A binder for the DUSAM domain-containing protein from Archangiaceae faces a mixed chemical problem. The site is largely helical, with aromatic, leucine and methionine side chains among glutamines and charged groups. Covering the greasy parts risks taking water away from their polar neighbours.

Target sequence: MDDRQQLAALALRVQQGYALELADDLRALLRRTAPTAALSEAETEEALKNPEGAEALMGMILSRFREAQSRFLHSMYRMTSLRDAGDLEGARQQMRDVLAVELVPQYRRMAEEQLRGLDGPAPES

Starting nanobody: QVQLQESGGGLVQPGGSLRLSCAASGSTSSINLMGWYRQPPGKQREWVATIFSDGIISYADSVKGRFAISRDNAKNTVYLQMNDLKPEDTAVYYCNALGDGKMSWGQGTQVTVSS

Structures and outcomes alike are computed, with each effect on binding judged from a predicted interface rather than measured. Numbering runs sequentially along each chain, not by an antibody scheme. Every swap is made in the binder, on the best design so far.

## Trial 1: L33F and L98Y

Binder Leu33, in CDR1, rests on target Leu73, and Leu98, in CDR3, on target Phe72. Together, L33F and L98Y are predicted to help binding greatly, and both carry forward.

Phe33 covers target Phe72 and Leu73, while Tyr98 spans Phe72, Met76 and Met110 and hydrogen-bonds to Gln114. Binder Asn32 gains a hydrogen bond to target Tyr107, and binder Ile56 meets target Arg66. The rings probably cover this greasy patch more fully, though neither earns the credit alone.

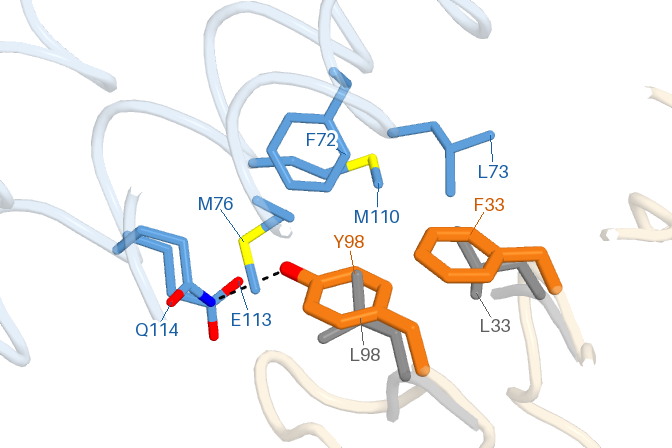
L33F and L98Y, old side chains gray and new ones orange, with target Phe72, Leu73, Met76, Met110 and Gln114 in blue. In every panel, a dashed line is a polar contact in that particular model; the text follows the consensus of the predictions, so the two can differ.

## Trial 2: F33D and D54S

Binder Phe33 lies against target Phe72 and Leu73, while Asp54, in CDR2, forms a salt bridge with target Arg4 and a hydrogen bond with Gln69. With F33D and D54S, predicted affinity falls far below the best design so far.

No reliable binding arrangement emerges. A charge on the greasy patch and the loss of a salt bridge could both contribute.

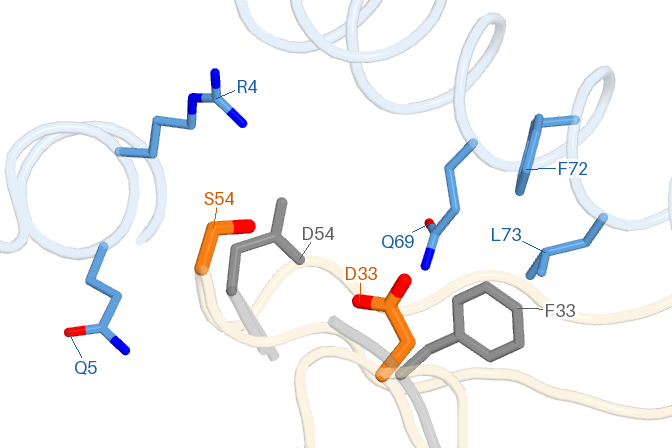
F33D and D54S with target Arg4, Gln69, Phe72 and Leu73.

## Trial 3: K102R

Binder Lys102, in CDR3, has no lasting contact with the target. After K102R the modelled interface is plausibly more stable, and the swap is kept.

Arg102 finds no consistent partner either. Binder Arg45 picks up contact with target Tyr77, and binder Asn32 loses its bond to target Tyr107. These shifts do not clearly explain the gain.

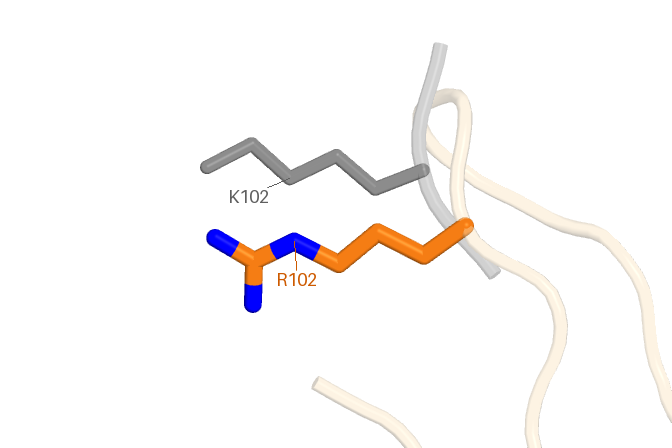
K102R, with no target residue near enough to draw.

## Trial 4: Y98K

Binder Tyr98 covers target Phe72, Met76 and Met110 and bonds to Gln114. The Y98K variant shows sharply reduced predicted binding.

The complex no longer settles into a dependable pose. Lysine probably fails to replace the ring's broad surface, and brings a charge that is costly to bury here.

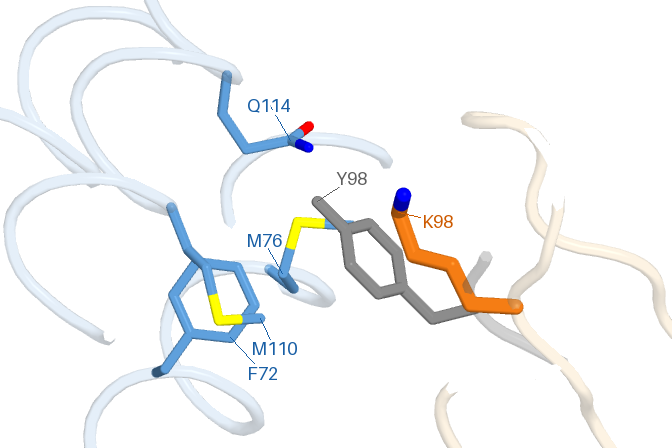
Y98K with target Phe72, Met76, Met110 and Gln114.

## Trial 5: F52W and Y98W

Binder Phe52, in CDR2, touches target Gln69 and Leu73, and Tyr98 lies across Phe72, Met76 and Met110, bonded to Gln114. With F52W and Y98W, the computed interaction loses much of its strength.

Trp52 keeps target Gln69 and reaches Tyr107 but leaves Leu73. Trp98 touches the same residues as tyrosine, without the hydrogen bond. One or both larger rings may fit poorly.

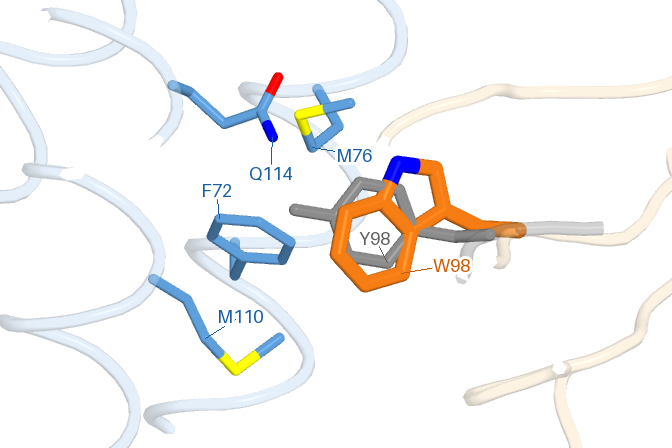
Y98W with target Phe72, Met76, Met110 and Gln114.

## Trial 6: F33R

Binder Phe33 sits on target Phe72 and Leu73. F33R is predicted to hurt binding badly.

No convincing pose forms. As with aspartate, the likely trouble is a charged group against hydrocarbon side chains that cannot compensate for lost water.

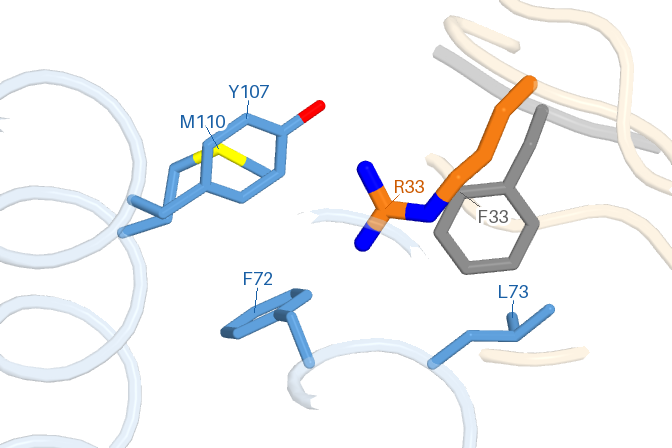
F33R with target Phe72, Leu73, Tyr107 and Met110.

## Trial 7: S58L and G101S

Binder Ser58, in CDR2, has no regular target partner, while Gly101, in CDR3, bonds through its backbone to target Gln114. With S58L and G101S, predicted affinity rises above the best design so far, and both carry forward.

Leu58 now leans on target Ser70. Ser101 retains the backbone bond and adds a hydrogen bond to target Glu113. Either new contact could account for the gain.

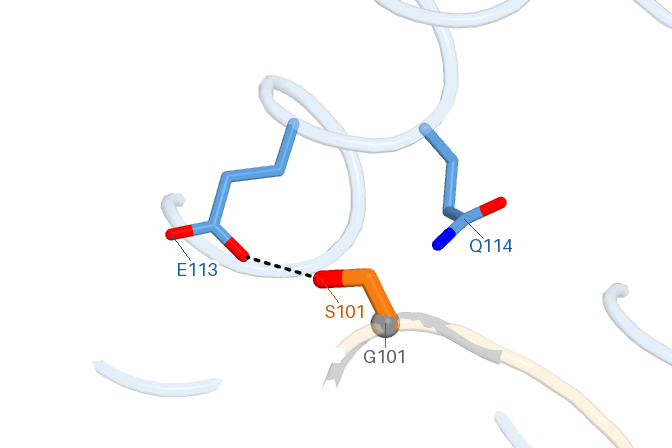
G101S with target Glu113 and Gln114.

## Trial 8: S101G and R102K

Binder Ser101 bonds to target Glu113 and Gln114, and Arg102 only grazes target Ser125. After S101G and R102K, the modelled interface is plausibly about as stable as before. Ser101 and Arg102 stay.

Gly101 keeps only the backbone bond to target Gln114, and Lys102 has no stable contact. This variant is the trial 1 design plus Leu58, so the leucine appears useful in itself, while the bond to Glu113 looks dispensable.

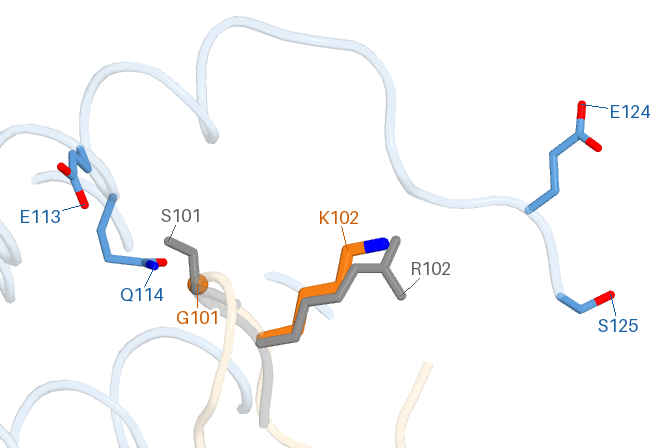
S101G and R102K with target Glu113, Gln114, Glu124 and Ser125.

## Trial 9: S53T and Y98N

Binder Ser53, in CDR2, makes a backbone hydrogen bond to target Gln5, and Tyr98 joins Phe72, Met76, Met110 and Gln114. The S53T and Y98N variant shows reduced predicted binding.

Thr53 preserves its bond, but Asn98 merely brushes target Phe72 and Met76. Lost coverage at position 98 is the likelier cause, although the swaps are not separated.

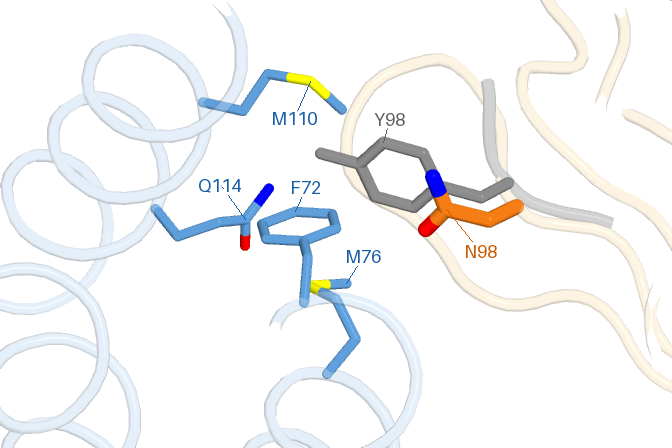
Y98N with target Phe72, Met76, Met110 and Gln114.

## Trial 10: I56F and L58F

In CDR2, binder Ile56 rests against target Arg66 and Gln69, and Leu58 against Ser70. With I56F and L58F, the computed interaction loses strength against the best design so far.

Phe56 keeps the same partners, and Phe58 spreads over target Arg66, Gln69, Ser70 and Leu73. The framework gains contacts with target Thr80 and Asp84, but binder Phe33 loses target Leu73 and binder Trp105 loses target Tyr77. The added bulk may tilt the nanobody away from its better fit.

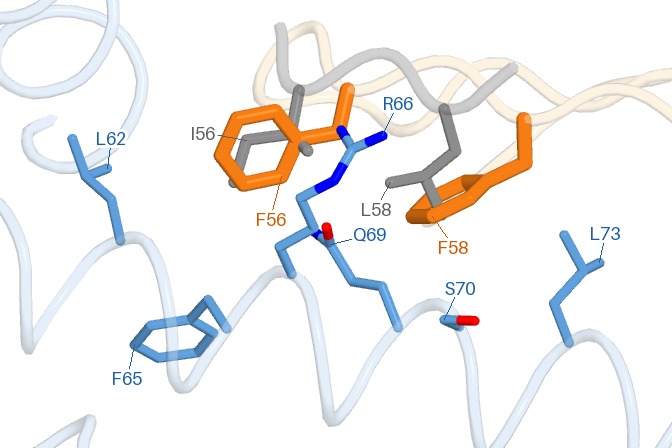
I56F and L58F with target Arg66, Gln69, Ser70 and Leu73.

## Trial 11: F52Q and D54S

Binder Phe52 touches target Gln69, while Asp54 pairs with Arg4 and bonds to Gln69. F52Q and D54S together are predicted to hurt binding.

Gln52 stays on target Gln69 and hydrogen-bonds to Tyr107. Ser54 still touches Arg4 but has neither the salt bridge nor the Gln69 bond, and binder Thr50 slips off target Leu73. The new bond probably cannot repay these losses.

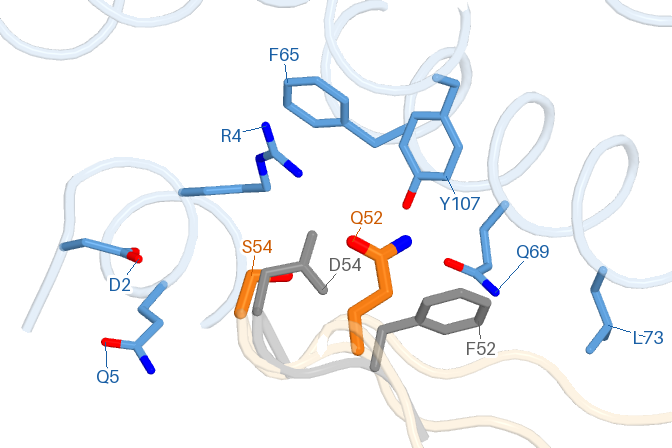
F52Q and D54S with target Arg4, Gln69, Leu73 and Tyr107.

## Trial 12: R102H and M103I

In CDR3, binder Arg102 skims target Ser125, and Met103 lies on target Met76. With R102H and M103I, predicted affinity roughly matches the best design so far, which stays unchanged.

His102 has no persistent partner, and Ile103 takes over the contact with target Met76. Another medium-sized hydrophobic side chain seems to serve there.

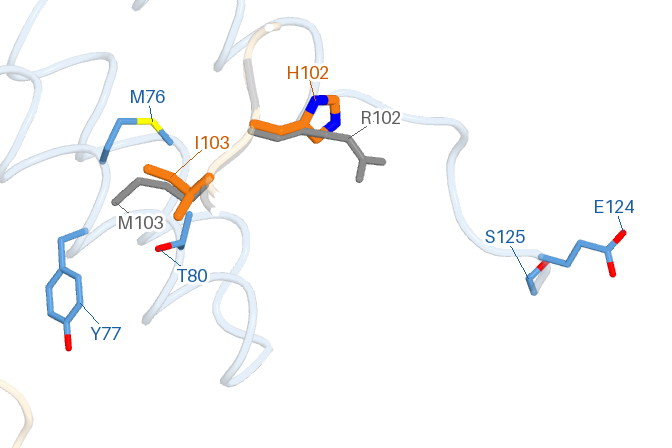
R102H and M103I with target Met76, Tyr77, Thr80 and Ser125.

## Trial 13: F33Y and L58Y

Binder Phe33 covers target Phe72 and Leu73, and Leu58 meets Ser70. After F33Y and L58Y, the modelled interface is plausibly less stable.

Tyr33 keeps both partners. Tyr58 touches target Gln69, Ser70 and Leu73 and hydrogen-bonds to Gln69 and the Arg66 backbone. The framework contacts shift, with binder Trp105 again leaving target Tyr77. A ring at 58 may displace the binder, or the hydroxyl at 33 may suit its greasy surroundings poorly.

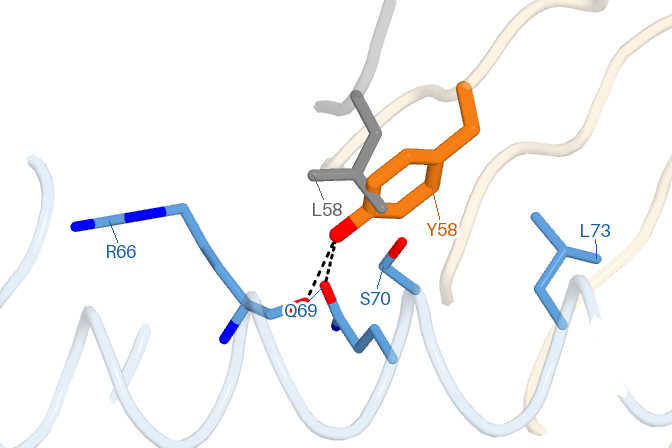
L58Y with target Arg66, Gln69, Ser70 and Leu73.

## Trial 14: I56R and Y98F

Binder Ile56 lies along target Arg66 and Gln69, and Tyr98 bonds to Gln114 while covering Phe72, Met76 and Met110. The I56R and Y98F variant shows weaker predicted binding.

Arg56 adds hydrogen bonds to target Gln69 and the Arg66 backbone. Phe98 keeps the packing but cannot bond to Gln114. Framework contacts rearrange, and binder Trp47 and Trp105 lose target His74 and Tyr77, respectively. The missing hydroxyl may matter, as may placing a positive charge beside Arg66.

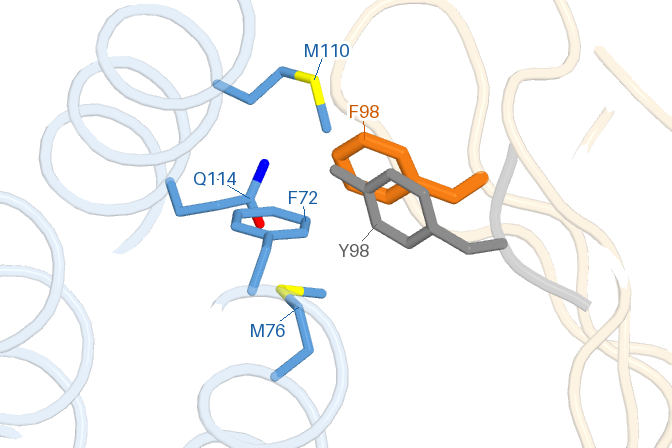
Y98F with target Phe72, Met76, Met110 and Gln114.

## Trial 15: F33R and F52I

Binder Phe33 contacts target Phe72 and Leu73, and Phe52 contacts Gln69. With F33R and F52I, the computed interaction is far weaker than in the best design so far.

No trustworthy pose results. F33R does this by itself in trial 6, so little can be inferred about Ile52.

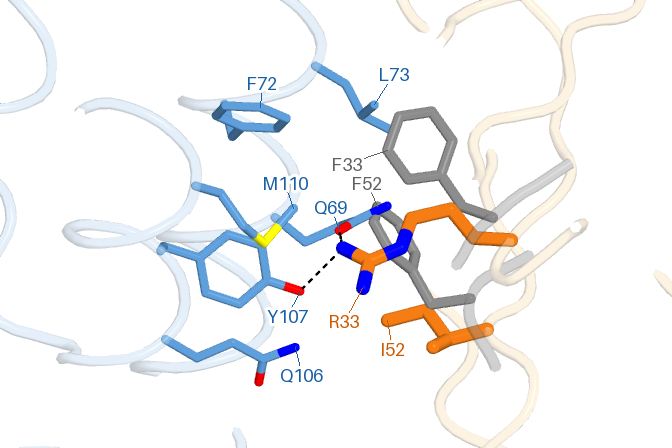
F33R and F52I with target Gln69, Phe72, Leu73 and Tyr107.

## Trial 16: N32K and Y98S

Binder Asn32, in CDR1, lightly touches target Gln106, Tyr107 and Met110, while Tyr98 spans Phe72, Met76, Met110 and Gln114. N32K and Y98S together are predicted to weaken binding.

Lys32 settles on target Met110, but Ser98 scarcely reaches Met76. Binder Ser101 loses both its hydrogen bonds, though binder Asp100 gains a backbone bond to target Gln114. Serine probably leaves the patch underfilled and lets CDR3 shift.

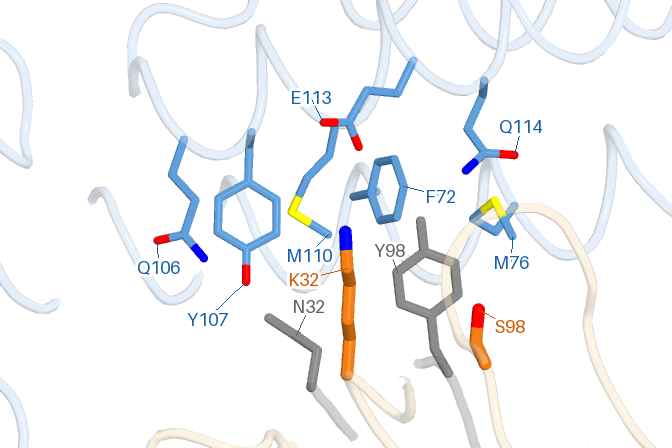
N32K and Y98S with target Phe72, Met76, Met110 and Gln114.

## The final design

The best design overall comes from trial 7 and carries L33F, S58L, L98Y, G101S and K102R. Its interface is confidently modelled, and its predicted binding is far better than that of the starting nanobody.

Final sequence: QVQLQESGGGLVQPGGSLRLSCAASGSTSSINFMGWYRQPPGKQREWVATIFSDGIILYADSVKGRFAISRDNAKNTVYLQMNDLKPEDTAVYYCNAYGDSRMSWGQGTQVTVSS

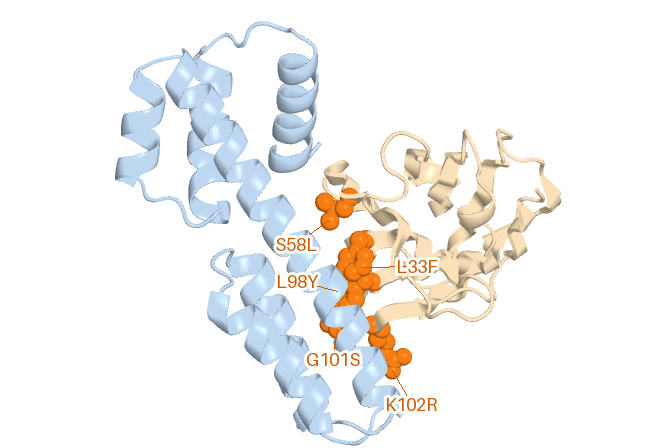
The whole final complex, target pale blue and binder pale orange, with side chains that differ from the start as orange spheres.

## What this target wants

The predictions favor covering target Phe72, Leu73, Met76 and Met110 with binder Phe33 and Tyr98, the tyrosine also bonding to target Gln114. Charge is the clearest thing to avoid there, since arginine at 33 and lysine at 98 each undo the pose alone. Every other replacement at these positions also fares worse, though always alongside a second swap.

In CDR2 they favor aromatic Phe52 on target Gln69, acidic Asp54 facing target Arg4, and aliphatic Ile56 and Leu58 along target Arg66, Gln69 and Ser70. Binder positions 101 and 102 look tolerant, and 103 accepts methionine or isoleucine. Framework Tyr37, Arg45, Trp47 and Trp105, never swapped, complete the interface around target Leu73, His74 and Tyr77. Variants with rings at 56 or 58, or arginine at 56, add contacts but disturb this framework packing, and the predictions favor preserving it.